# Reading the interface of a minibinder for an acyl-CoA thioesterase

A tyrosine stands at the end of an exposed β-strand in our target, an acyl-CoA thioesterase from Eubacteriales. The starting design, a 74-residue minibinder, pairs its second strand with that edge and lays its third helix alongside. All structures and binding effects here come from computation, not from measurement.

Target sequence: MYTFERTAKYYETDQMGIVHHSNYIRWFEEARIDLMDQLGLPYRKMEESGVLIPVLGVSCTYKHPIRFDETIVLELEIQNYTGVRFEVVYTGRHKETGLLSCTGVSQHCFTTPELKPVRLKQHFPAWHEAFLRASAEKA

Starting binder: GDDDDAVSVEVSEDGDTIAVRVSLSEDARSMSKEDLRARARRKFREAVKGIKNPEQASEAFSAAQDLLRALLRS

Folding the sequences together gives this model.
Amino acid sequence: MYTFERTAKYYETDQMGIVHHSNYIRWFEEARIDLMDQLGLPYRKMEESGVLIPVLGVSCTYKHPIRFDETIVLELEIQNYTGVRFEVVYTGRHKETGLLSCTGVSQHCFTTPELKPVRLKQHFPAWHEAFLRASAEKA
Amino acid sequence: GDDDDAVSVEVSEDGDTIAVRVSLSEDARSMSKEDLRARARRKFREAVKGIKNPEQASEAFSAAQDLLRALLRS
């Protein structure tokens, strides 16, 4: 299980000190990039090898808000890796209270820079195995 | 599908909770960002019609716009 902590900054909040919904998606992206780095799957190395990872879709359910200077703990899980697609599941809880702040899912695929599908196993077997391991541990 | 399926938007409300989902079809990747934004805006309006609370409807609309922004960055 991978976790990511993020303390809400003043510019991320409204006049009431409540974090705008848009910043949760930015936090998802930050957490996903960090997770991929820890798995040995850094986005930059994949892009240098000719593999892009576009986002196909994203969802977020907003529950208890995060306020200025409060910390969210995001848990991330890689799921449903098919060799050409995967999903990331997000669960965000307020660090101090444990209250559920948000949940979400994002869907991703692998493409060339021309946005044509890529199957990792064919040309990137080490990355394929890393995604298999990451997804199998969460199933 | 046709171009109307290029952007999918789903919004739901349950008490104080809102849930928003935005996705793009594979064919949408070949469309201009301006065309996608125009289609998405129509879809956002349709998706929030059932939300009775104006503040929640506004929040859902804003969240959907932000999700689209994230999708178009890739």

Each mutant is built on the running best and compared with it.

## 1. Asp66Gln

Binder Asp66, in the third helix, hydrogen-bonds to both the side chain and backbone of target Ser22. Toward the target, Asp66Gln is predicted to be unfavorable.

Glutamine still touches Ser22 but makes neither bond, probably because a short carboxylate fits here better than a longer amide. Asp66 stays.

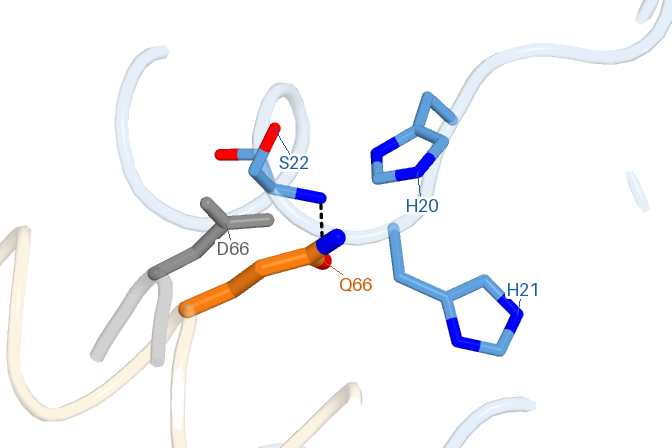
Asp66Gln near target His20, His21 and Ser22, with the old side chain gray, the new one orange and target residues blue, as in all close-ups. The close-ups each come from a single predicted structure, whose polar contacts are dashed; the description keeps to bonds found in a majority of the models.

## 2. Arg21Ile and Leu24Tyr

On the binder's pairing strand, Arg21 rests against target Ser59, and Leu24 shares a backbone hydrogen bond with target Leu56. Together, the mutations presumably make the binder far inferior to the running best.

No reliable bound arrangement emerges, so we cannot blame either one individually. Both are dropped.

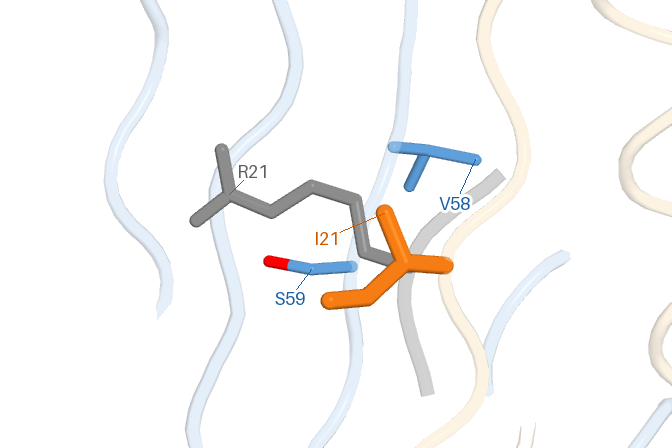
Arg21Ile beside target Val58 and Ser59.

## 3. Leu67Phe

Binder Leu67 extends from the third helix to target Ile25 and Val58. If Leu67Phe is introduced, binding is expected to improve.

The ring keeps both contacts and also reaches target Ser59 and Cys60. It likely fills more of the hydrophobic space between the target's helix and strand, although binder Ala63 and Leu71 each give up a contact. This mutant becomes the running best.

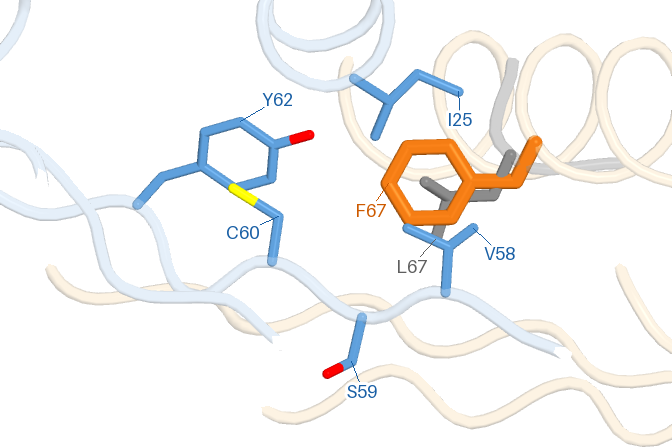
Leu67Phe among target Ile25, Val58, Ser59, Cys60 and Tyr62.

## 4. Leu24Phe and Arg29Leu

Binder Leu24 pairs with the backbone of target Leu56, while Arg29, in the binder's first helix, lies near the similarly charged target Arg85. Once both mutations are in the sequence, predicted affinity is much lower.

Phe24 retains the backbone bond, and Leu29 meets target Pro54 and Leu56. However, the binder's third helix loses contacts with target Ser22, Gly57 and Cys60. Perhaps the binder sits differently, but the two effects cannot be separated. Neither mutation is kept.

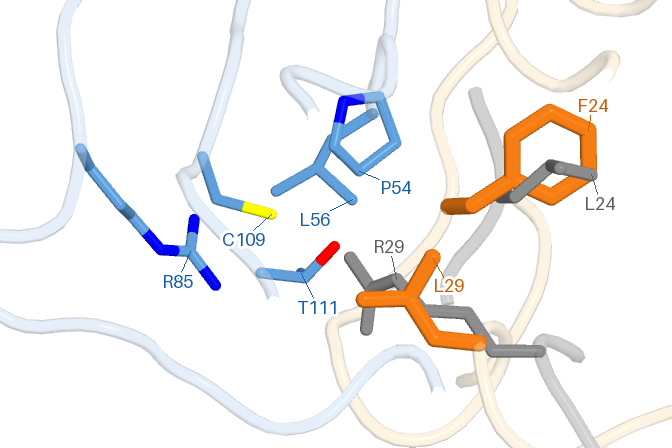
Leu24Phe and Arg29Leu with target Pro54, Leu56, Arg85, Cys109 and Thr111.

## 5. Thr17Glu

Binder Thr17, early in the pairing strand, only grazes target Thr61, Tyr62 and Lys63. Set against the running best, the Thr17Glu mutant is judged about equivalent in modelled binding.

Glutamate forms a salt bridge with Lys63. Such pairs often gain little at a surface, where water already satisfies both charges. The running best stands.

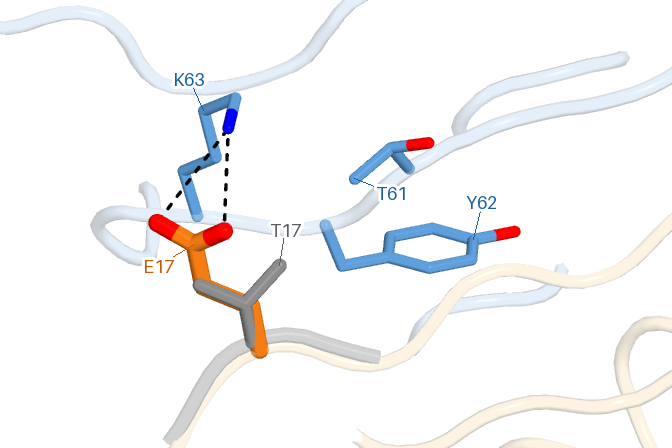
Thr17Glu alongside target Thr61, Tyr62 and Lys63.

## 6. Val22Ala

Binder Val22 joins the strand pairing through a backbone hydrogen bond to target Val58. Predicted binding with Val22Ala worsens sharply.

The complex can no longer be modelled with confidence. Alanine has the same backbone groups, so the likely loss is valine's branched side chain, which favors strand geometry and may support the binder's core. Val22 stays.

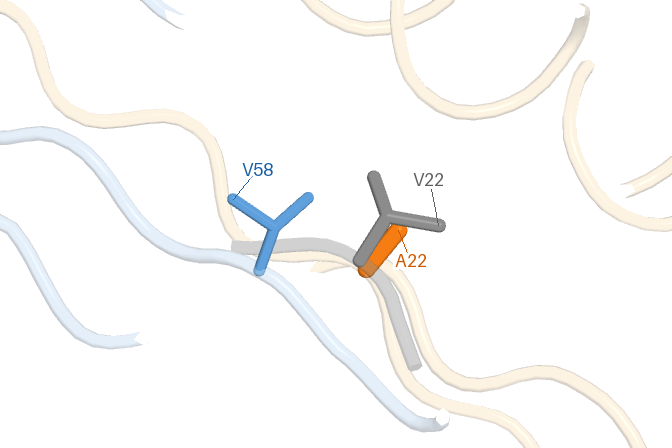
Val22Ala near target Val58, with the mutant laid onto the earlier design's pose.

## 7. Phe67Lys

Binder Phe67 lies against target Ile25, Val58, Ser59 and Cys60. The computed effect of Phe67Lys on binding is strongly unfavorable.

The mutant finds no convincing placement. Lysine would bring a charge into a largely nonpolar patch, and stripping away its water is probably too costly. It is discarded.

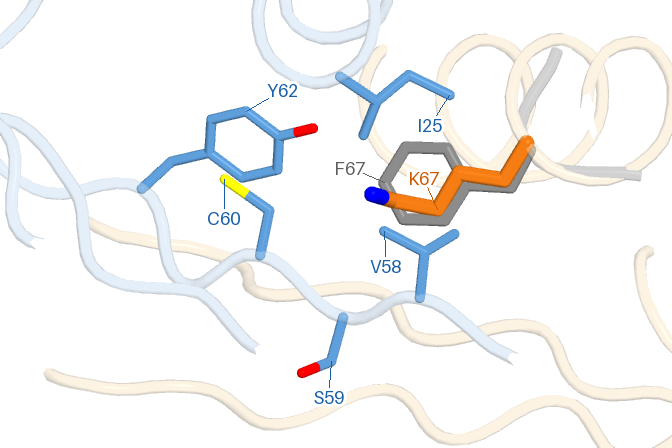
Phe67Lys, overlaid on the earlier design's pose, among target Ile25, Val58, Ser59, Cys60 and Tyr62.

## 8. Ala70Val

Binder Ala70, in the third helix, scarcely reaches target Ile25. In terms of binding, Ala70Val presumably makes the binder superior to the running best.

Valine now packs against Ile25, and its two extra methyl groups plausibly close a gap beside the hydrophobic patch. We carry Val70 forward with Phe67.

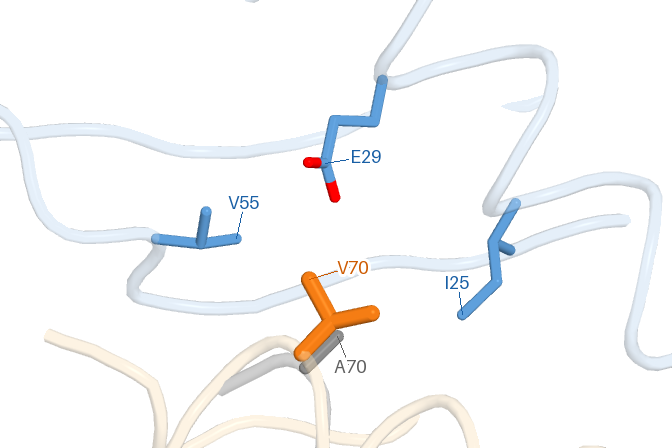
Ala70Val with target Ile25, Glu29 and Val55.

## 9. Ser74Gln

Binder Ser74, the last residue of the chain, touches target Pro54. If Ser74Gln is introduced, binding is expected to stay about the same.

Glutamine touches the same proline and finds no new partner, which suggests its extra length goes unused. Ser74 remains.

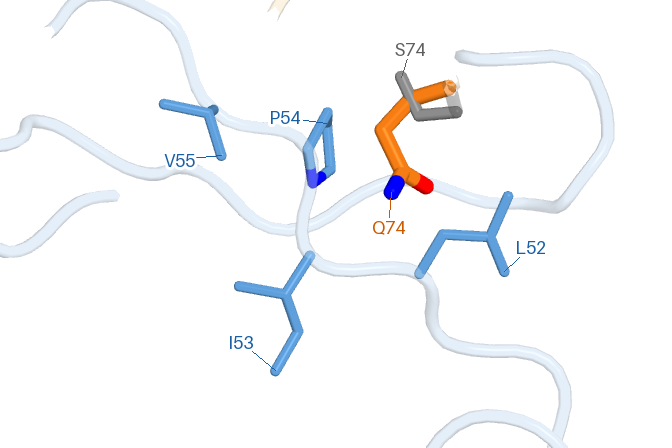
Ser74Gln near target Leu52, Ile53, Pro54 and Val55.

## 10. Arg21Tyr

Binder Arg21 lies across the strand pairing against target Ser59. With Arg21Tyr in the sequence, predicted affinity is lower.

Tyrosine keeps that contact and adds target Val58, so the contacts do not explain the decline. Arginine's flexibility or charge may matter, and it is retained.

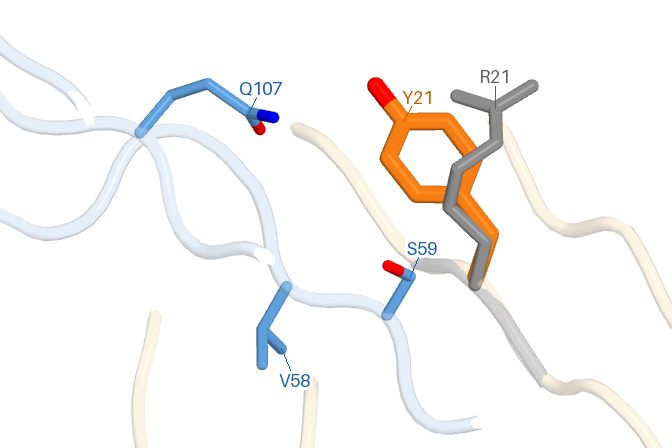
Arg21Tyr beside target Val58, Ser59 and Gln107.

## 11. Ala19Ser

Binder Ala19, on the pairing strand, sits against target Thr61. The Ala19Ser mutant is judged comparable to the running best in computed binding.

The new hydroxyl hydrogen-bonds to Thr61, but this may merely replace a bond to water. Ala19 stays.

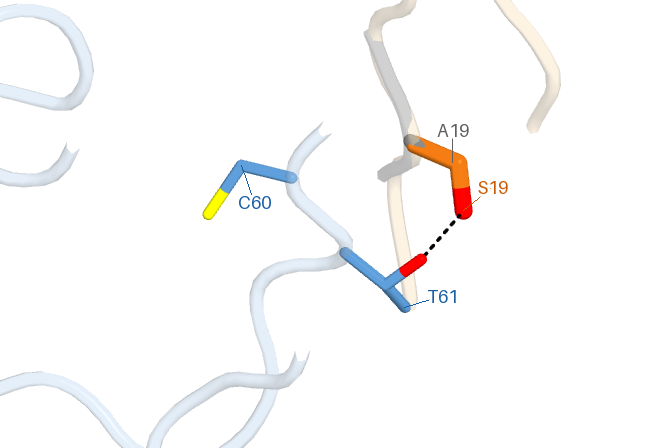
Ala19Ser next to target Cys60 and Thr61.

## 12. Ile18Asn

Binder Ile18 packs against target His21 and Tyr62 and bonds to the tyrosine's backbone. Modelled binding with Ile18Asn worsens greatly.

Asparagine preserves both interactions with Tyr62 but loses His21, and distant binder Ser74 leaves target Pro54. A polar amide is probably poor cover for these rings, and it also favors strands less than isoleucine does. Ile18 is kept.

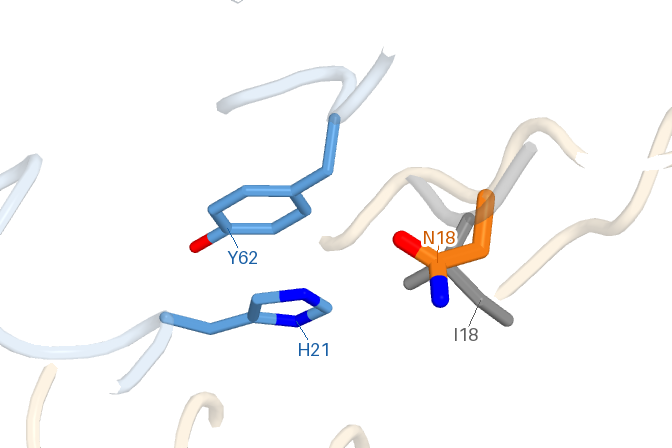
Ile18Asn with target His21 and Tyr62.

## 13. Asp16Gly

Binder Asp16, in the loop before the pairing strand, only brushes target Tyr62. For binding, Asp16Gly is predicted to be unfavorable.

Glycine makes no lasting contact, but so little is lost directly that the reason is unclear. A more flexible loop might hold the strand less firmly. Asp16 remains.

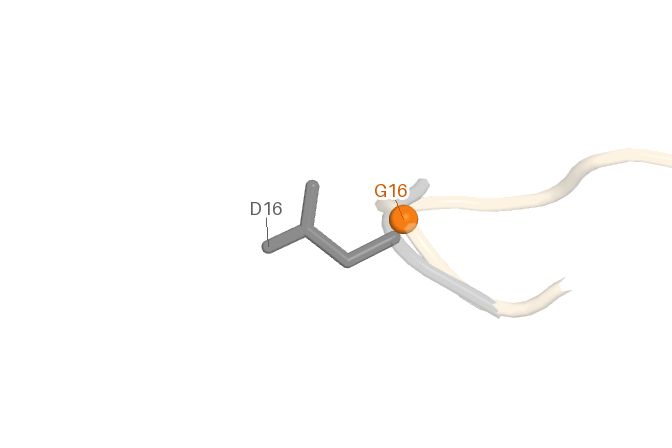
Asp16Gly, with no target residue close enough to be drawn.

## 14. Thr17Glu and Phe67Met

Binder Thr17 lightly touches target Thr61, Tyr62 and Lys63, while Phe67 covers target Ile25, Val58, Ser59 and Cys60. This pair of mutations presumably makes the binder far superior to the running best.

Glu17 forms its salt bridge with Lys63, and Met67 reaches the same four residues as the ring. The third helix also changes partners. Binder Asp66 loses a hydrogen bond to target Ser22 and meets target Arg26, binder Val70 leaves Ile25, and binder Arg69 replaces Arg73 in a salt bridge with target Glu29.

Flexible methionine may let the helix settle more comfortably. Thr17Glu alone made little difference earlier, which points toward Met67, but that comparison lacked Val70 and methionine is never tested alone. Both mutations enter the running best.

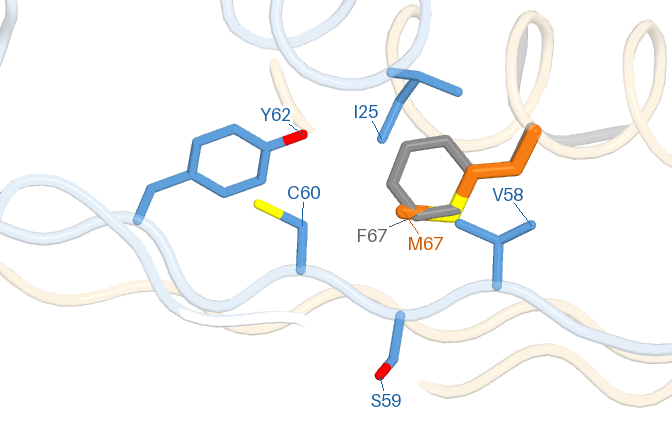
Phe67Met among target Ile25, Val58, Ser59, Cys60 and Tyr62.

## 15. Ala19Ser

In the updated binder, Ala19 still rests on target Thr61. If Ala19Ser is introduced here, predicted binding stays roughly level.

Serine again hydrogen-bonds to Thr61, and binder Arg73 regains its salt bridge with target Glu29. Exposed polar pairs again seem to add little, and we keep Ala19.

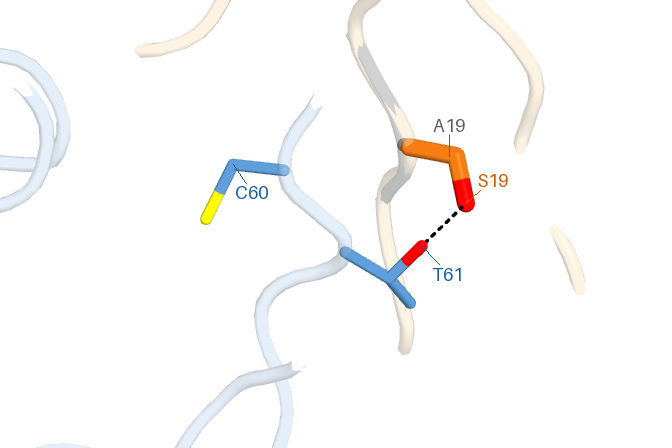
Ala19Ser beside target Cys60 and Thr61.

## 16. Arg21Asp

Binder Arg21 continues to lie against target Ser59. Once Arg21Asp is in the sequence, expected affinity is far lower.

No dependable complex is obtained. Aspartate shortens the side chain, reverses its charge and suits strands poorly, and any of these could contribute. Arg21 stays.

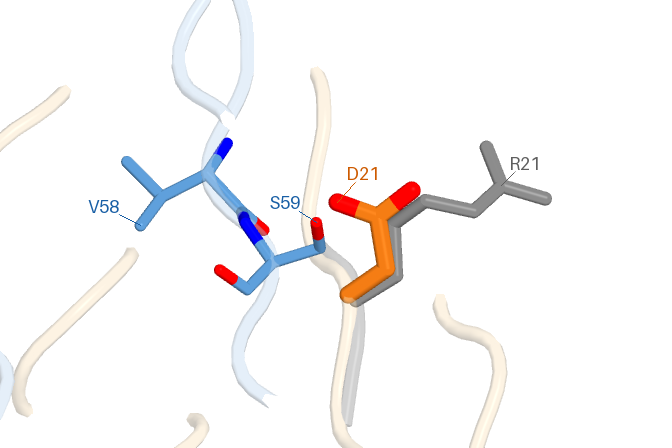
Arg21Asp near target Val58 and Ser59, superimposed on the earlier design's pose.

## What the target wants

The overall best is mutant 14, which differs from the start by Thr17Glu, Leu67Met and Ala70Val. Its interface is modelled with confidence, and it is predicted to bind far better than the starting design.

Final binder: GDDDDAVSVEVSEDGDEIAVRVSLSEDARSMSKEDLRARARRKFREAVKGIKNPEQASEAFSAAQDMLRVLLRS

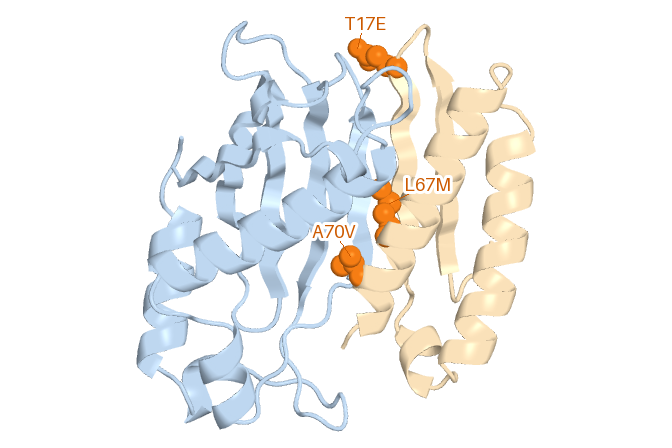
The final complex, with the target pale blue, the binder pale orange and side chains that differ from the start as orange spheres.

The predictions favor an intact strand pairing, in which binder Ile18, Val20, Val22 and Leu24 bond to the backbones of target Tyr62, Cys60, Val58 and Leu56. Branched hydrophobic side chains suit binder positions 18 and 22, and arginine outperforms the alternatives tried at 21. Both mutants with a ring at 24 fare badly, though each carries a second mutation.

On the binder's third helix, the predictions favor a sizeable nonpolar residue at 67 over target Ile25 and Val58, with methionine in the best design. They prefer valine to alanine at 70, which ends up against target Val55, and aspartate to glutamine at 66, near target Ser22 and Arg26.

Extra polar contacts from binder positions 17 and 19, or a longer side chain at 74, do little for predicted binding on their own. The changes to avoid are a charge at 67, a polar residue at 18, a smaller one at 22, tyrosine or aspartate at 21, and glycine at 16.